The starting design is a nanobody of 118 residues, lying across a helical face of a KTSC domain-containing protein from Alkalihalobacterium and reaching onto the neighbouring strands and loops.

Target: MTLSYTTIDTENIESIAYDKTTKKFHVRFKTGEIFVYYAVTEQSYVSFMASNEKENYYLKMIKGKYEERKVS

Starting nanobody: QVQLQESGGGLVQAGGSLRLSCAGSGRLSDYDSLAWFRQAPGKEREFVSSISTDDGRTVYRDSVKGRFTIARDNAANAVYLQMNSLKPEDTAVYYCAAFDFGQGLVYWGQGTQVTVSS

The two are predicted to dock like this:
Amino acid sequence: MTLSYTTIDTENIESIAYDKTTKKFHVRFKTGEIFVYYAVTEQSYVSFMASNEKENYYLKMIKGKYEERKVS
Amino acid sequence: QVQLQESGGGLVQAGGSLRLSCAGSGRLSDYDSLAWFRQAPGKEREFVSSISTDDGRTVYRDSVKGRFTIARDNAANAVYLQMNSLKPEDTAVYYCAAFDFGQGLVYWGQGTQVTVSS
Repeated sequence: MTLSYTTIDTENIESIAYDKTTKKFHVRFKTGEIFVYYAVTEQSYVSFMASNEKENYYLKMIKGKYEERKVS
Repeated sequence: QVQLQESGGGLVQAGGSLRLSCAGSGRLSDYDSLAWFRQAPGKEREFVSSISTDDGRTVYRDSVKGRFTIARDNAANAVYLQMNSLKPEDTAVYYCAAFDFGQGLVYWGQGTQVTVSS
């Protein structure tokens, strides 16, 4: 099954994707870099999706709070 | 694309109970997660509770755990929030939301006011 990215076009983030089965949260930056965050709960993802300030939410609640791997 | 409409809000004394309902124009079981959020004046909208449509797993904000219960009724095409032991800090506009993870979309209701007097 192909993971589908959704454009959110913040200052630094181009697009995101969430795989609820594996709990992997993918973040593609406008630089082309892609980071994968592991064990991201559905609560965290729905709160991110619901945020009016998505890049701020990412910096405060995702970045540095979950295991991270650069894949691009 | 779903349209969501909340109902059941109102004025209640501290310690009281309310049950919120959210009706969908489309099949709510087609979404990945159904949730309740709330927004008090001057504050950002905050997560209250969610229910996963595939396995029924529920999640609650810590401050409401044990007092609030989220449930869905597929036959009625609705999601509910039972709110018990209400406190003044629960005063907010409550919003129903449906999440499409594959498309990265969130659909919001118009909100229902809950006011808890001391």

Numbering runs sequentially along each chain, without an antibody scheme. Every structure and every effect on binding here comes from computation, not experiment.

The nanobody's Phe101, in CDR3, nestles among the target's Tyr18, Lys20, Glu42, Tyr45, Val46 and Met49. Beside it, Phe99 covers target Val46 and Met49, Val106 leans on Met49, and Gln103 makes a backbone hydrogen bond to Thr6. From the framework, Phe37 and Trp108 rest on target Ala50, and Phe47 on Gln43 and Val46. Val59 of CDR2 also meets Gln43. The nanobody's Asp32 in CDR1 and Asp54 in CDR2 both form salt bridges with target Lys20. This design is our first template, and a mutant takes over whenever it is predicted to do better.

The Phe99Leu, Leu105Phe mutant shows reduced predicted binding. In the template, Phe99 lies against target Val46 and Met49, while Leu105 only grazes Met49. The mutant cannot be placed reliably, so its contacts are unknown. Leucine may cover the helix less well than a ring, but either swap could be responsible.

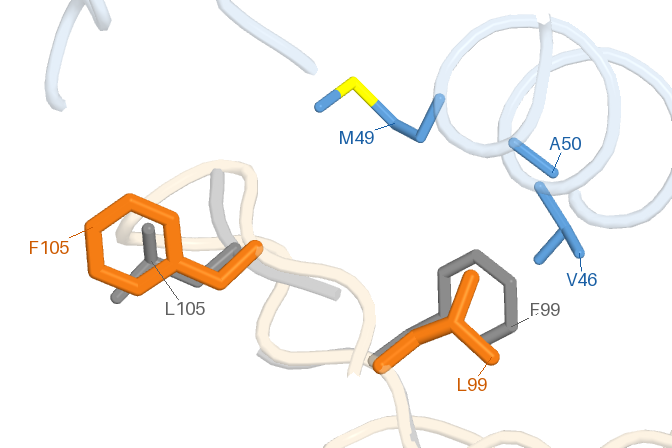
Phe99Leu and Leu105Phe beside target Val46, Met49 and Ala50, with old side chains gray, new ones orange and target residues blue. The close-ups each come from a single predicted structure, whose polar contacts are dashed; the discussion ignores those that don't recur across predictions.

What Asp100Tyr with Phe101Leu produces is much weaker predicted binding. Asp100 merely brushes target Met49, whereas Phe101 fills the middle of the site. No dependable pose emerges. I suspect the loss of the ring, though the new tyrosine may contribute.

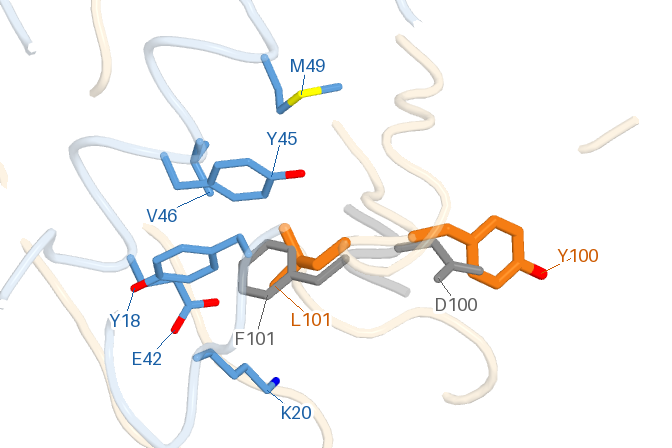
Asp100Tyr and Phe101Leu with target Tyr18, Lys20, Glu42, Tyr45, Val46 and Met49.

Following Phe99Trp, the modelled complex shows severely impaired binding. The pose becomes uncertain, and this time a single swap is responsible. Tryptophan is still aromatic, so the space over target Val46 and Met49 probably suits the particular size and shape of phenylalanine.

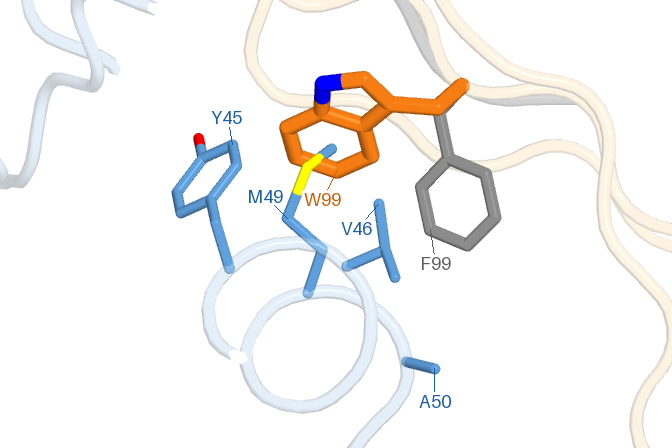
Phe99Trp, laid onto the template's pose, near target Tyr45, Val46, Met49 and Ala50.

The Asp32Ser, Phe101Leu mutant, modelled with the target, is seemingly a far weaker binder. Serine cannot supply the salt bridge to target Lys20, and leucine lacks the flat face that Phe101 offers its neighbours. With no settled pose, the two losses cannot be weighed separately.

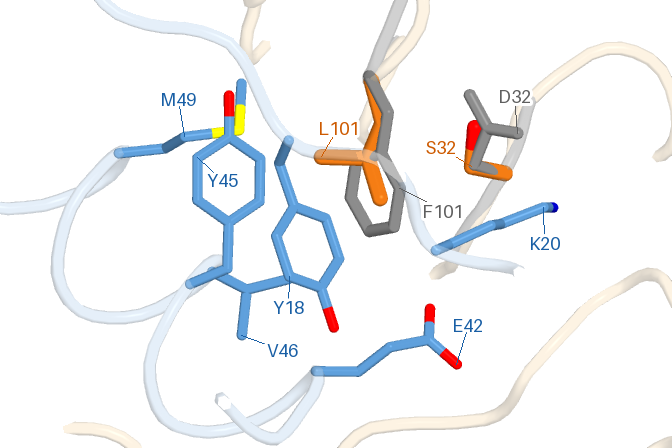
Asp32Ser and Phe101Leu, overlaid on the template's pose, with target Tyr18, Lys20, Tyr45 and Met49.

The Asp54Arg, Phe99Thr mutant is expected to bind less tightly than the template. A partner of target Lys20 becomes positive, and the ring over Val46 and Met49 becomes small and polar. Both are plausible liabilities, but the model finds no convincing placement to tell us more.

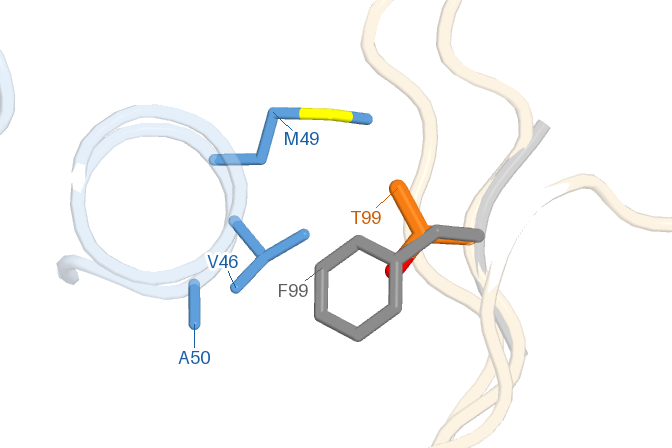
Phe99Thr, superposed on the template's pose, beside target Val46, Met49 and Ala50.

On this prediction, Asp32Trp would make binding much weaker. Asp32 both rests against target Lys20 and pairs with its charge, and the mutant has no trustworthy pose. A large neutral ring is apparently no substitute for that compact carboxylate.

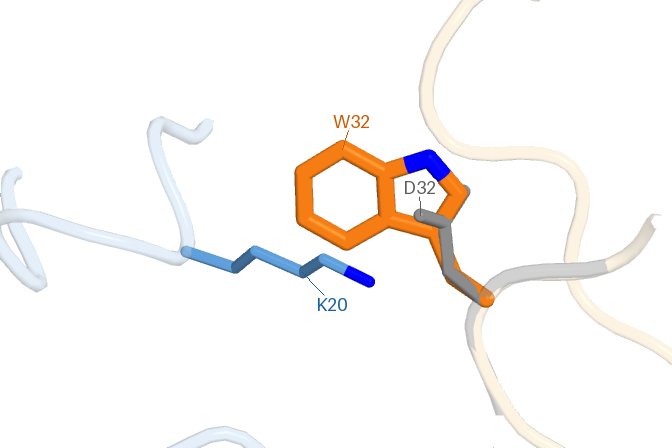
Asp32Trp, set onto the template's pose, next to target Lys20.

The Phe101Arg, Gly104Arg mutant shows sharply reduced predicted binding. Phe101 occupies a largely hydrophobic site, and Gly104 skims target Thr6, Tyr45 and Met49. The mutant's position is unresolved, but two long, charged side chains would probably be hard to accommodate there.

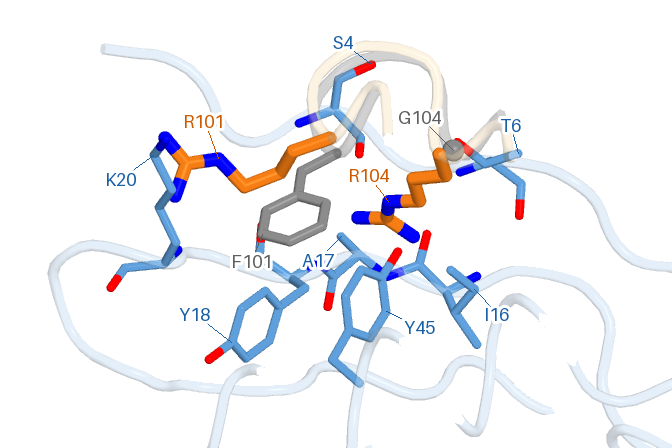
Phe101Arg and Gly104Arg, laid onto the template's pose, near target Thr6, Ile16, Tyr18, Lys20 and Tyr45.

What Tyr31Phe with Gln103Arg produces is tighter predicted binding. Position 31, in CDR1, has no persistent contact with the target before or after. At 103, the backbone hydrogen bond to target Thr6 gives way to a glancing touch. These contacts do not explain the gain, and neither swap can claim it alone. Both go into the template.

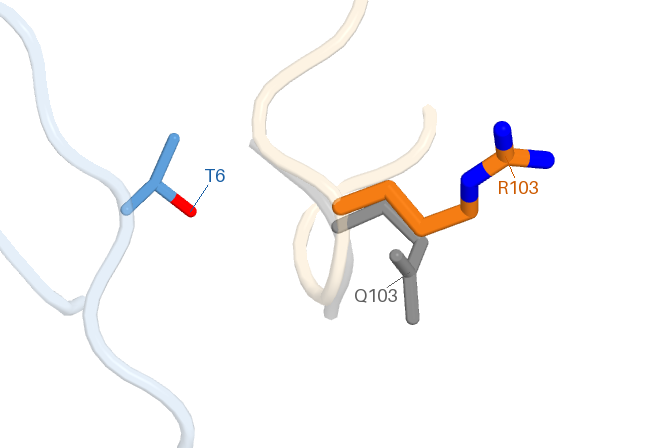
Gln103Arg beside target Thr6.

Following Ser52Asp, the modelled complex shows improved binding. This CDR2 serine hardly reaches target Lys20 and Glu42, whereas aspartate forms a salt bridge with Lys20, giving the lysine a third acidic partner. It also sits near the negative Glu42, but the attraction appears to outweigh that repulsion. Asp52 joins the template.

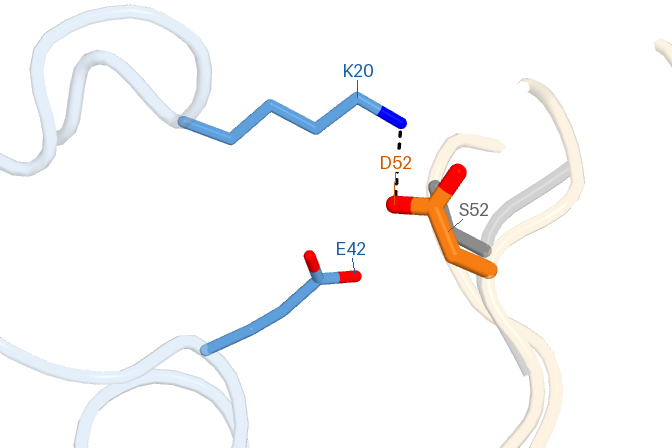
Ser52Asp with target Lys20 and Glu42.

The Asp32Glu mutant, in its modelled complex, looks a far weaker binder. In the current template, Asp32 engages target Lys20 through a backbone hydrogen bond, packing and a salt bridge. Glutamate keeps only the backbone bond. The charge is unchanged, so the extra methylene probably carries the carboxylate out of position.

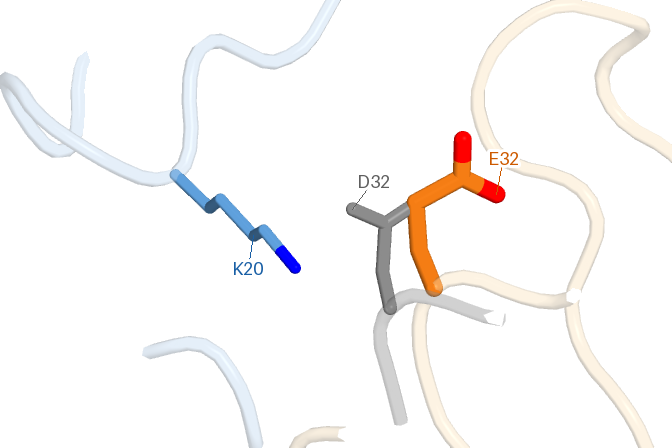
Asp32Glu next to target Lys20.

The Asp52Asn, Arg103Gln mutant should, by the calculation, bind much less tightly than the template. Asn52 hydrogen-bonds to target Glu42 but gives up the salt bridge to Lys20, and Asp32 loses its backbone bond to that lysine. Arg103 makes a backbone bond to target Thr6 in this template, while Gln103 only grazes it. The weakened hold on Lys20 is a likely cause, though the swaps are not separated.

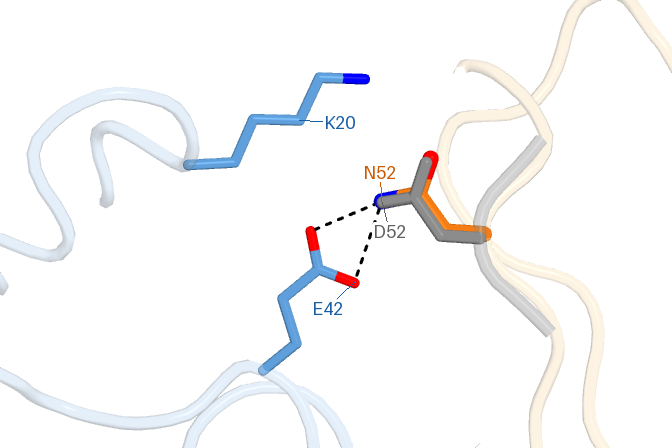
Asp52Asn with target Lys20 and Glu42.

On this prediction, Phe101Trp with Leu105Asp would make binding much weaker. The central ring grows, and a leucine at the edge of target Met49 becomes charged. No reliable pose results, so crowding and a misplaced charge both remain possible explanations.

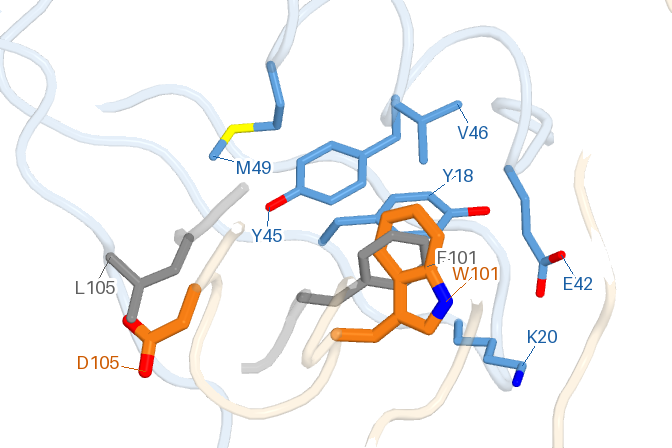
Phe101Trp and Leu105Asp with target Tyr18, Lys20, Glu42, Tyr45, Val46 and Met49.

The Asp52Arg, Phe101Tyr mutant shows greatly reduced predicted binding. Arginine puts a positive charge where aspartate paired with target Lys20, and tyrosine adds a hydroxyl to the closely surrounded ring. The pose is uncertain, and the charge reversal could be enough by itself, so we learn little about the tyrosine.

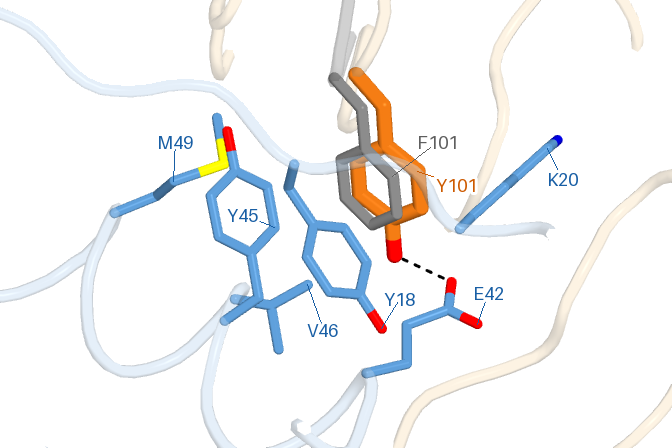
Phe101Tyr among target Tyr18, Lys20, Glu42, Tyr45, Val46 and Met49.

What Phe101Met with Gly104Ile produces is far weaker predicted binding. A flexible chain replaces the central ring, and a branched one replaces the glycine that skirts target Thr6 and Met49. The model cannot seat this mutant convincingly, which suggests that hydrophobicity without the matching shape is insufficient.

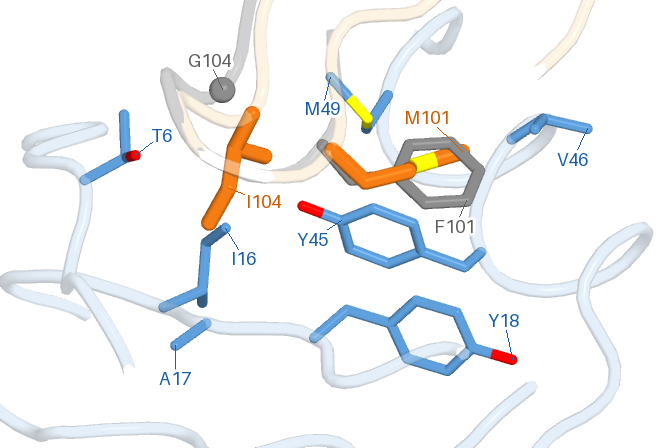
Phe101Met and Gly104Ile, overlaid on the template's pose, near target Thr6, Ile16, Tyr18, Tyr45 and Met49.

Following Asp32Tyr and Phe101Trp, the modelled complex shows badly impaired binding. Both original residues touch target Lys20, and both replacements are bulkier. There is no secure pose to inspect, but losing Asp32 was already costly in single mutants, so the tryptophan need not be the cause.

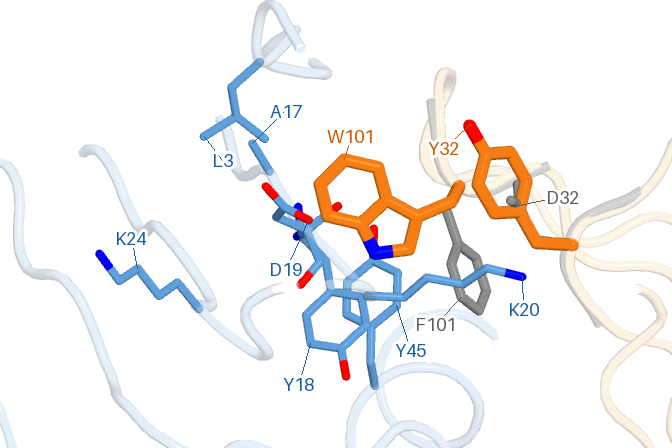
Asp32Tyr and Phe101Trp, laid onto the template's pose, near target Tyr18, Asp19, Lys20 and Tyr45.

The Asp52Asn, Gly104Ala mutant, modelled with the target, is seemingly a much weaker binder. Ala104 settles against target Thr6, which glycine scarcely reached. Asn52, however, again trades the Lys20 salt bridge for a hydrogen bond to Glu42, and Asp32 again loses its backbone bond. That repeated pattern points toward the asparagine.

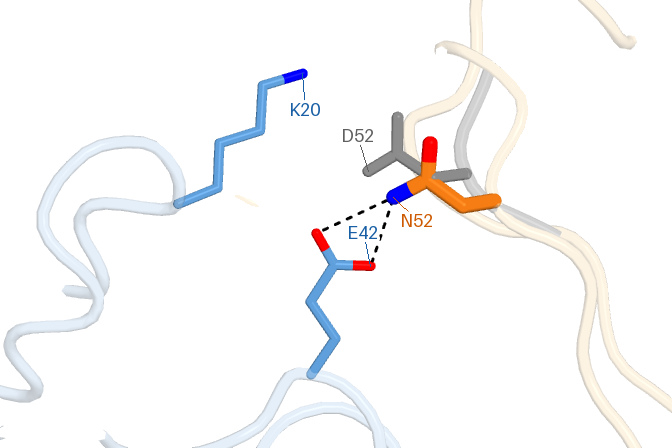
Asp52Asn beside target Lys20 and Glu42.

The Arg57Ile, Gly104Ala mutant is predicted to bind more tightly than the template. Arg57, in CDR2, holds a positive charge near target Lys23, while isoleucine is neutral and makes no lasting contact. Ala104 again rests on target Thr6, and the nanobody's Gly102 gains a backbone hydrogen bond to that threonine. Less repulsion and a closer CDR3 fit may both help, though their shares are unknown. Both swaps are kept, and alanine's compatibility here strengthens the case against Asn52.

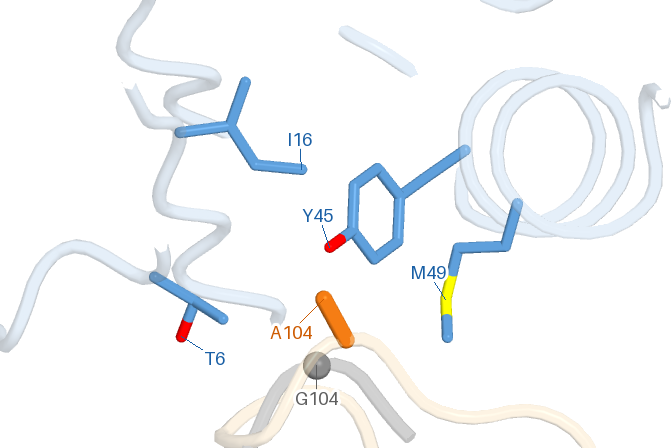
Gly104Ala with target Thr6, Ile16, Tyr45 and Met49.

This mutant is the best design of the run. It carries Tyr31Phe, Ser52Asp, Arg57Ile, Gln103Arg and Gly104Ala, has a confidently modelled interface, and is predicted to bind far better than the starting nanobody.

Final nanobody: QVQLQESGGGLVQAGGSLRLSCAGSGRLSDFDSLAWFRQAPGKEREFVSSIDTDDGITVYRDSVKGRFTIARDNAANAVYLQMNSLKPEDTAVYYCAAFDFGRALVYWGQGTQVTVSS

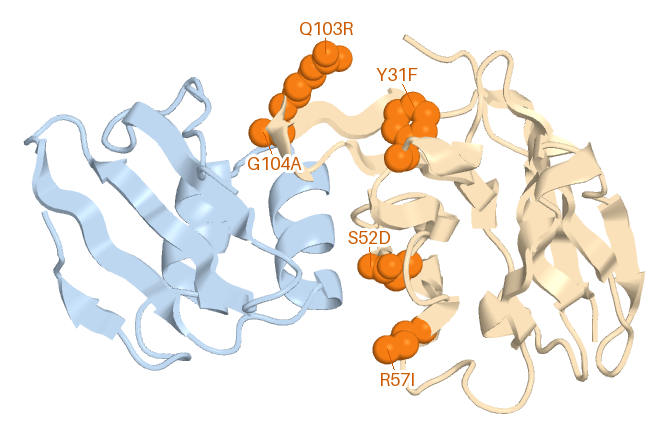
The final complex, with the target pale blue, the nanobody pale orange and the side chains that differ from the start as orange spheres.

For this target, the predictions favor a hydrophobic core beside an acidic cluster. Keep the nanobody's Phe99 over target Val46 and Met49, and Phe101 in the site lined by Tyr18, Tyr45, Val46 and Met49. Every mutant that alters either ring fares worse, although Phe101 is never changed alone. The nanobody's Phe37, Phe47, Val59 and Trp108 extend the packing along the helix, but their substitution is untested.

Around target Lys20, the predictions favor aspartates at nanobody positions 32, 52 and 54, with the clearest evidence at 32 and 52. Near target Thr6, they accommodate a small alanine at 104 and a backbone bond from Gly102, in company with a neutral residue at 57. They argue against lengthening Asp32, neutralising or reversing the charges around Lys20, and enlarging Phe99. Bulky residues at 104 are also suspect, though they appear only alongside changes to Phe101.